Client: What surface of this bacterial DUF1330 domain-containing protein does my nanobody cover?
Target: MKKKKAIVIISATFRPQGMHTPEFKEYSRRSNANGKAHGGKVLQKFKVLKNLGGGALPHMVMVVEYPSLEHAESTFNSKEYKAILPLRDAALSDVNILTTESINK
Starting nanobody: QVQLQESGGGLVQAGGSLKLSCTASGLTSSITLMGWFRQIARKKREFVASIWSVDGITNYLDSVKGRFIISRDDAKNTLYLQMNSLKPEDTAVYYCAADLVGGDDENPRLYDYWGQGTQVTVSS

In silico complex, binder last:
């Protein structure tokens, strides 16, 4: 059975000045390398302007495609990803990493 | 805000060399990743080379690997592309690009800032 590609939606909120820190720069490079190693392909990233629903307001959203849900899970459960969590926490106050399935198959 | 300015393009014979420069100004301390892309008319911008600011790790398009060298001079806020053993198929407009957040170093749609481009023409 052919595995369907998986879409991961990531939202992130920077700490004050977090985007300008060496911790964020290292997190960005190492998370990119880890994602690529598991077949991840960033499709797009967005600067968030407003939450018209009035809830949480992340600063950015990134859409990443993986060959399968298993590849996506391996990316974020890897030892390499766990090793960079302190860098993420130093630069970002909030991160959501959401695996998704299309409702309209 | 970041501004990028390329220079160093021109006409060169096959087998020759050129060195491109890209000077960055503005909020340059926030740059995470820089790259070179090239474009032949009516085609998508093609990844050529990239360099990460934090550790200087590089990546190259397979067809230029061993011939092109990307480097930075942090004191001058300048990115370079040394192009050796040039071939007619390297003819293109070359663009410097910068990325603040990170993503996919090979995807031009994910870079935040772009220079105006410099023409490189390789004659046979």
């Amino acid at each position: 059975m052919k595995k369907k590609k998986a879409i991961v939606i990531i939202s992130a909120t920077f700490r004050p000045q977090g985007m300008h820190t060496p911790e964020f720069k290292e997190y960005s490079r190492r998370s990119n390398a880890n994602g690529k190693a598991h077949g991840g392909k960033v499709l797009q990233k967005f600067k968030v302007l407003k939450n018209l629903g009035g809830g949480a307001l992340p600063h950015m959203v990134m859409v990443v495609e993986y060959p399968s849900l298993e590849h996506a899970e391996s990316t974020f459960n890897s030892k390499e990803y766990k090793a960079i969590l302190p860098l993420r926490d130093a630069a970002l106050s909030d991160v959501n990493i959401l695996t998704t399935e299309s409702i309209n198959k | 805000q970041v501004q990028l300015q390329e220079s160093g393009g021109g006409l060169v014979q096959a087998g020759g060399s050129l060195k491109l420069s890209c000077t960055a100004s503005g909020l340059t301390s926030s740059i995470t990743l820089m790259g070179w892309f090239r474009q032949i008319a009516r085609k998508k911008r093609e990844f050529v080379a990239s360099i990460w600011s934090v550790d200087g790790i590089t990546n190259y398009l397979d067809s230029v690997k061993g011939r092109f060298i990307i480097s930075r001079d942090d004191a001058k806020n300048t990115l370079y592309l040394q192009m050796n053993s040039l071939k007619p198929e390297d003819t293109a407009v070359y663009y410097c690009a910068a990325d603040l957040v990170g993503g996919d170093d090979e995807n031009p749609r994910l870079y935040d800032y772009w220079g105006q481009g410099t023409q490189v023409t390789v004659s046979s």

Consultant: It covers a helical face, the neighboring strands and a short loop, an area rich in basic and hydrophobic side chains. All structures and binding effects here are computed, not measured. Numbering runs sequentially along each chain, without an antibody scheme, and every mutation is in the nanobody.

Client: What would you expect Ser53Thr to do to binding strength?

Consultant: Probably strengthen it, so this variant becomes the parent sequence. Either side chain in CDR2 only grazes target Lys25. Elsewhere, binder Ser29 gains a hydrogen bond to target His20, and binder Leu100 meets target Met19, suggesting an indirect benefit.

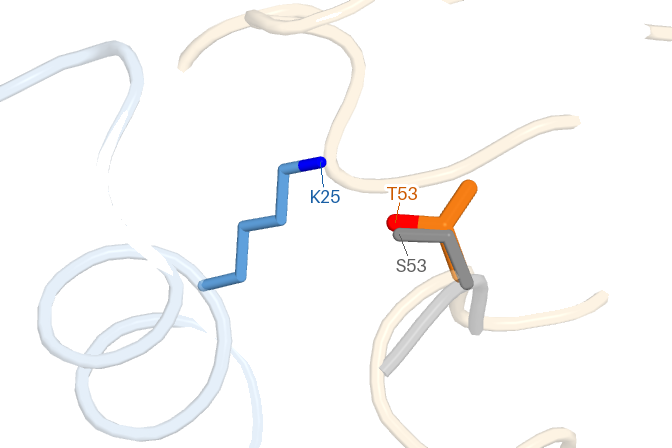
Ser53Thr beside target Lys25, with the old side chain gray, the new one orange and target residues blue. Here and below, any dashes link polar atoms that lie close in one sampled model; some don't hold up in repeat predictions, and the text doesn't count them.

Client: Which binds more strongly, the parent sequence or Val101Ile with Asp105Pro?

Consultant: They look equivalent in the predictions, so the parent stays. In CDR3, isoleucine adds target Phe24 to valine's contact with Met60. However, binder positions 104 and 105 both lose their salt bridges to target Lys36, which may cancel the extra packing.

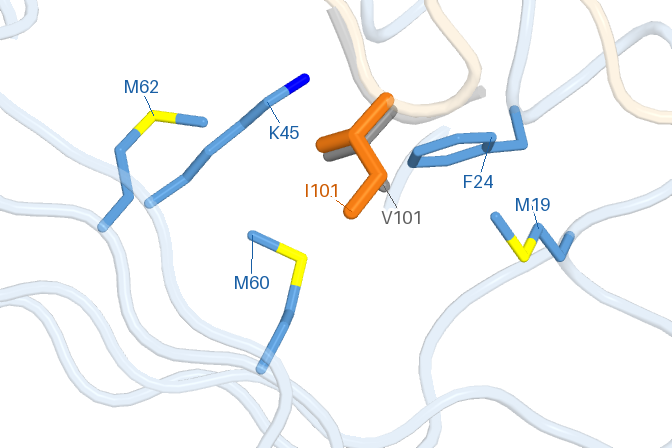
Val101Ile among target Met19, Phe24 and Met60.

Client: Does Val101Ile with Gly103Ala gain or lose affinity?

Consultant: It gains a great deal of predicted affinity, and both mutations enter the parent sequence. Ile101 now nestles against target Phe14, Met19, Phe24 and Met60, a hydrophobic patch suited to its extra carbon. Ala103 keeps glycine's backbone hydrogen bond to target Asn32, and binder Gly102 gains one to target Ser28. Better filling and a stiffer loop could both contribute, but neither mutation is tested alone.

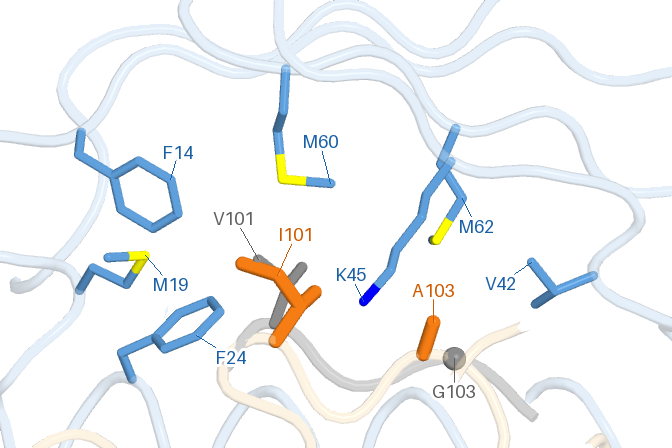
Val101Ile and Gly103Ala with target Phe14, Met19, Phe24, Val42 and Met60.

Client: Is the effect of Leu100Trp with Asp104Trp positive, negative or null?

Consultant: Strongly negative, as modelled. Trp100 reaches target Phe14 and Met19, where leucine only brushed Phe24. Trp104 lies across target Lys36, Gly40, Lys41 and Val42, but gives up aspartate's salt bridge to Lys36. The added bulk apparently cannot repay the lost charge pairing, or it strains CDR3.

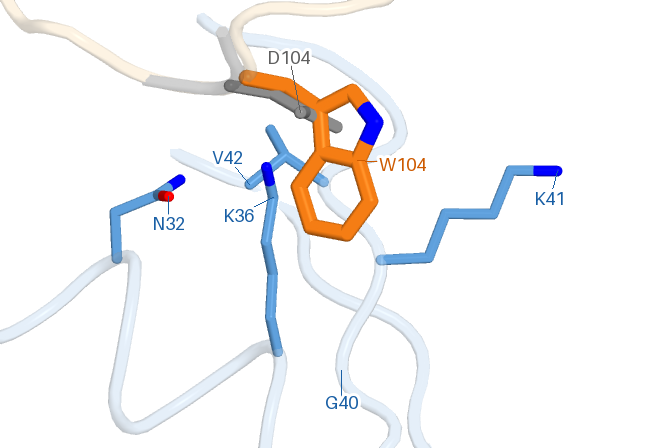
Asp104Trp against target Lys36, Gly40, Lys41 and Val42.

Client: With Asp99Thr and Ile101Leu, would the complex be more or less stable?

Consultant: Much less stable, by prediction. Threonine reduces the salt bridge with target Lys45 to a hydrogen bond. Leucine, branched differently from isoleucine, loses target Phe14, and its backbone bond moves from target Ser28 to Lys45. Either mutation could be unseating CDR3.

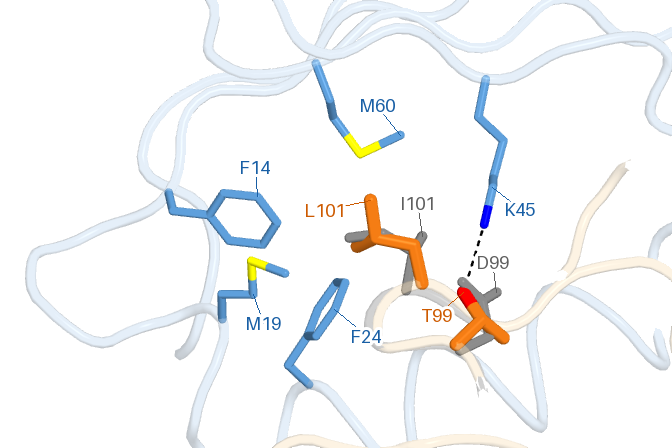
Asp99Thr and Ile101Leu near target Phe14, Phe24, Lys45 and Met60.

Client: What's the binding verdict on Ser29Trp with Ile31Gln?

Consultant: Unfavorable, with weaker binding expected. In CDR1, Ser29's backbone hydrogen-bonds to target Lys25, whereas tryptophan finds no lasting contact, and binder Ser30 loses its bond to target His20. Binder position 31 stays marginal either way, so I suspect the bulky ring, though the pair leaves that open.

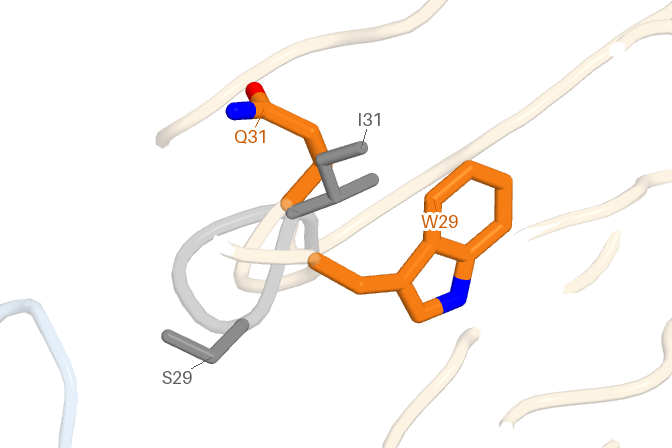
Ser29Trp and Ile31Gln, with no target residue near enough to draw.

Client: What should Thr32Asp with Ile57Asp do to binding?

Consultant: Probably weaken it greatly. Asp32 in CDR1 keeps threonine's contact with target Lys25 and adds a hydrogen bond to Ser28, while Asp57 in CDR2 adds a salt bridge to target Arg29. Yet binder Ile101 and Gly102 lose their backbone bonds to that serine, and Asp104 loses target Lys36. The new polar contacts may come at CDR3's expense.

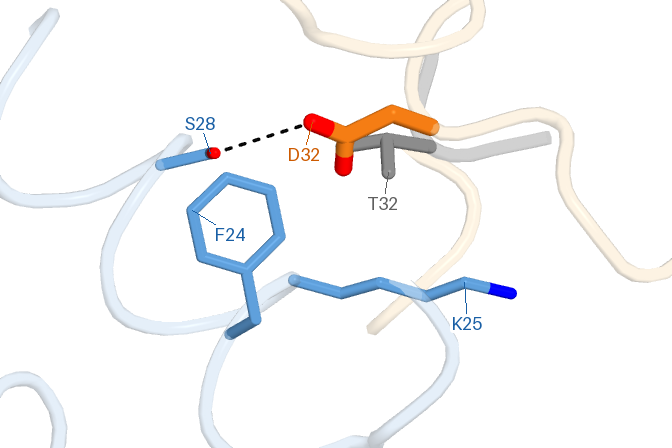
Thr32Asp beside target Phe24, Lys25 and Ser28.

Client: How does Ala103Lys rank against the parent sequence?

Consultant: The parent is predicted to bind far more strongly. Lysine reaches target Ser31 and Met62, but alanine's backbone bond to target Asn32 disappears, as does binder Gly102's to Ser28. A long, charged side chain seems to displace a turn that sits close to the helix.

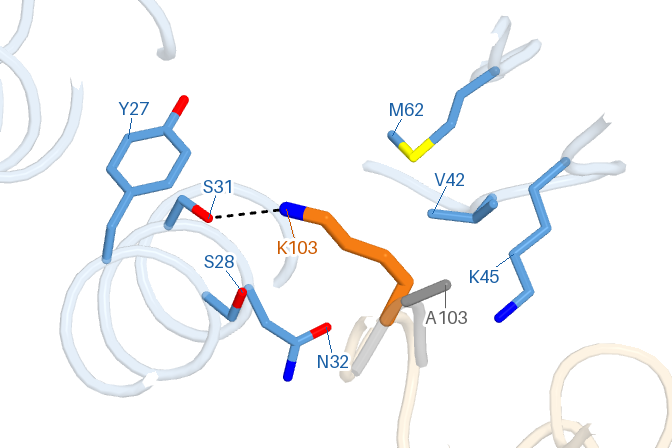
Ala103Lys among target Ser28, Ser31, Asn32 and Met62.

Client: Is affinity gained or lost with Val54Leu and Gly102Lys?

Consultant: Predicted affinity falls sharply. In the parent, Val54 of CDR2 rests on target Pro22, Lys25 and Glu26, and Gly102's backbone bonds to target Ser28. The variant has no reliable modelled placement, so crowding by the larger side chains is only a guess.

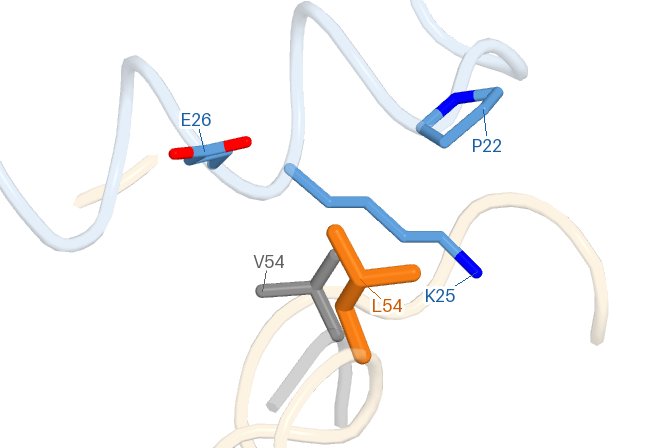
Val54Leu with target Pro22, Lys25 and Glu26.

Client: Would Leu100Ile have a positive, negative or null effect?

Consultant: Null, as computed. Isoleucine trades leucine's glancing contact with target Phe24 for packing against Met19, which apparently adds little.

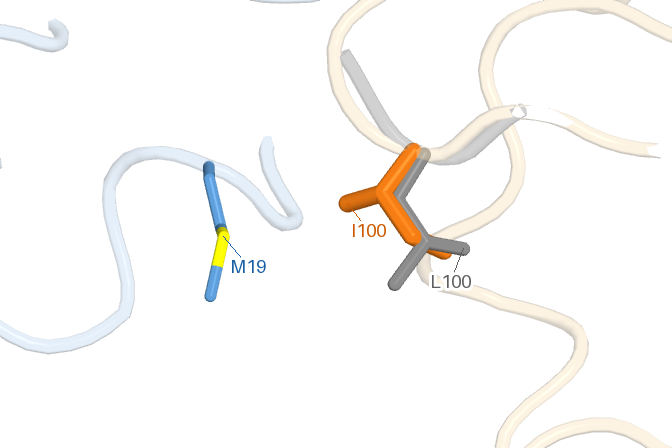
Leu100Ile next to target Met19.

Client: Would Leu100Met make the complex more or less stable?

Consultant: About equally stable in the model. Flexible methionine only skims target Phe24, as leucine does, suggesting that this side chain lies at the interface's edge.

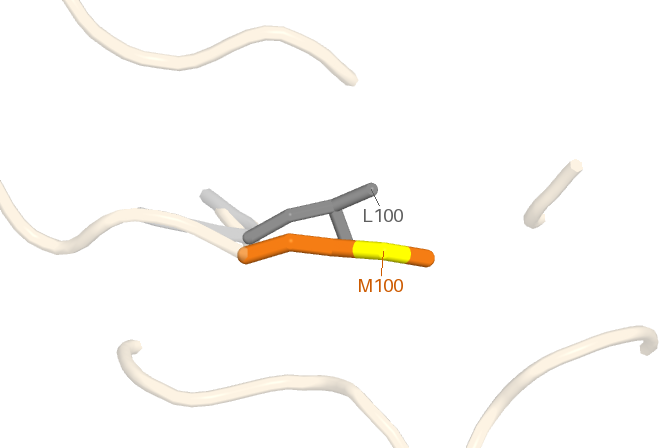
Leu100Met, with no target residue close enough to show.

Client: What's the verdict on Thr32Gln with Asp55Gly?

Consultant: Very unfavorable for predicted binding. Glutamine keeps threonine's contact with target Lys25, adds Phe24 and hydrogen-bonds to Met19's backbone. Glycine in CDR2, however, abandons aspartate's packing and salt bridge with target Arg29. That loss is a plausible cause, but CDR1's contacts also rearrange.

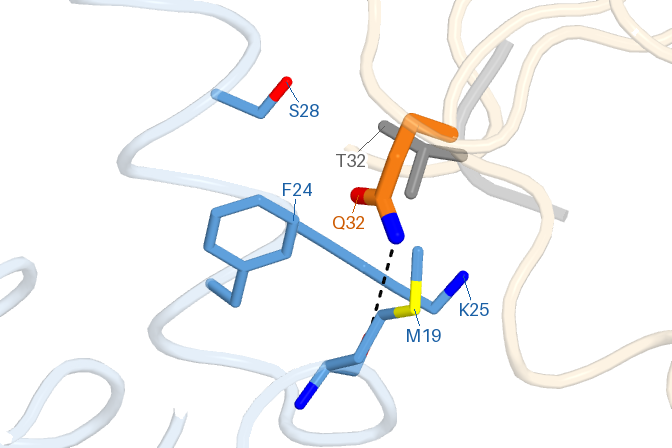
Thr32Gln among target Met19, Phe24, Lys25 and Ser28.

Client: What do you expect from Asp99Ser?

Consultant: Probably much weaker binding. Like threonine earlier, serine offers target Lys45 a hydrogen bond in place of a salt bridge. Binder Ile101 and Gly102 again let go of target Ser28, and Asp104 of Lys36. This single mutation suggests that the charge pair anchors the whole loop.

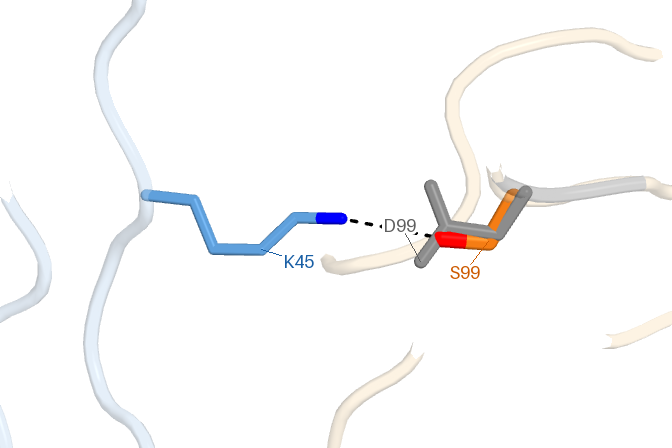
Asp99Ser facing target Lys45.

Client: Which is stronger, Leu100Lys or the parent sequence?

Consultant: Neither, according to the predictions. Lysine lies against target Met19 instead of brushing Phe24, and target His20 switches its hydrogen bond from binder Ser30 to Ser29. Even a charge is tolerated here, perhaps because its tip can stay in water.

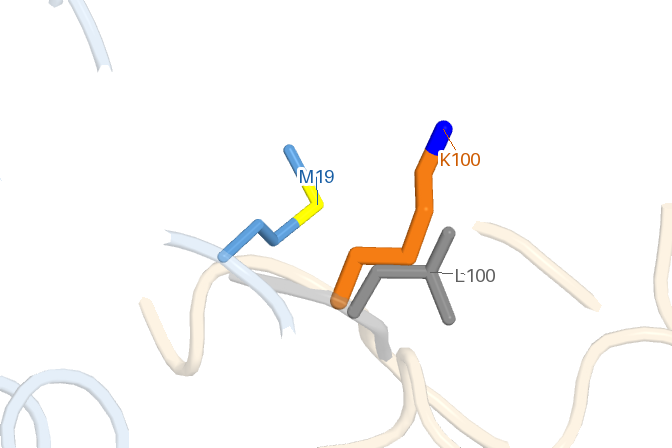
Leu100Lys alongside target Met19.

Client: Does Ser29Glu with Ser30Asp gain or lose affinity?

Consultant: Predicted affinity is essentially unchanged. Glu29 preserves serine's backbone bond to target Lys25, and Asp30 keeps the bond to target His20 while adding packing there. Binder Gly102 loses its bond to target Ser28 here too, so that loss alone is unlikely to explain the steep drops elsewhere.

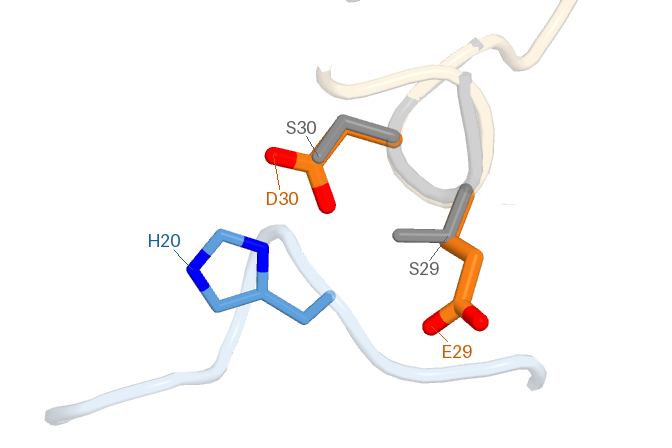
Ser29Glu and Ser30Asp near target His20.

Client: Is Ile57Arg with Ala103Ser positive, negative or null?

Consultant: Strongly negative in the computation. Arginine still touches target Arg29, as isoleucine did, but brings like charges together. Ser103 keeps the backbone bond to target Asn32 and adds contact with Val42. Repulsion is the likelier explanation, although the serine may share responsibility.

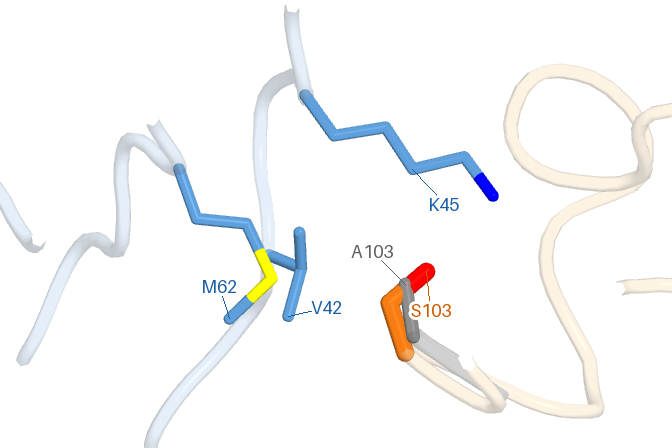
Ala103Ser with target Val42, Lys45 and Met62.

Client: Which design comes out best overall?

Consultant: The one carrying Ser53Thr, Val101Ile and Gly103Ala. It has a confidently modelled interface and is predicted to bind far better than the starting nanobody.
Final sequence: QVQLQESGGGLVQAGGSLKLSCTASGLTSSITLMGWFRQIARKKREFVASIWTVDGITNYLDSVKGRFIISRDDAKNTLYLQMNSLKPEDTAVYYCAADLIGADDENPRLYDYWGQGTQVTVSS

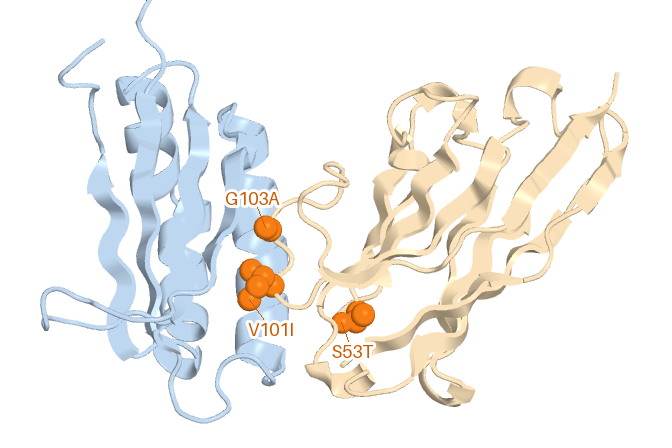
The whole final complex, with the target pale blue, the binder pale orange and side chains that differ from the start as orange spheres.

Client: So what does this target want from a binder?

Consultant: The predictions favor a closely seated CDR3, with isoleucine at 101 filling the target's Phe14, Met19, Phe24 and Met60 patch, and small residues, Gly102 and Ala103, bonding to the helix through their backbones. Acidic side chains meet the target's basic ones: Asp99, on the clearest evidence, and Asp112 pair with Lys45, positions 104 to 106 with Lys36, and Asp55 with Arg29.

Binder Trp52, Val54 and Ile57 supply hydrophobic packing along the helix, and Leu110 does so on a strand, though Trp52 and Leu110 are never varied. Threonine is favored at binder position 53, while 100 accepts several side chains, and 29 and 30 tolerate acids.

The predictions argue against neutralizing Asp99 or placing lysine at 103. Less certainly, because those mutations come in pairs, they discourage bulk at binder positions 29, 102 and 104, and a positive charge facing target Arg29. Above all, they disfavor adding contacts at the cost of CDR3's existing fit.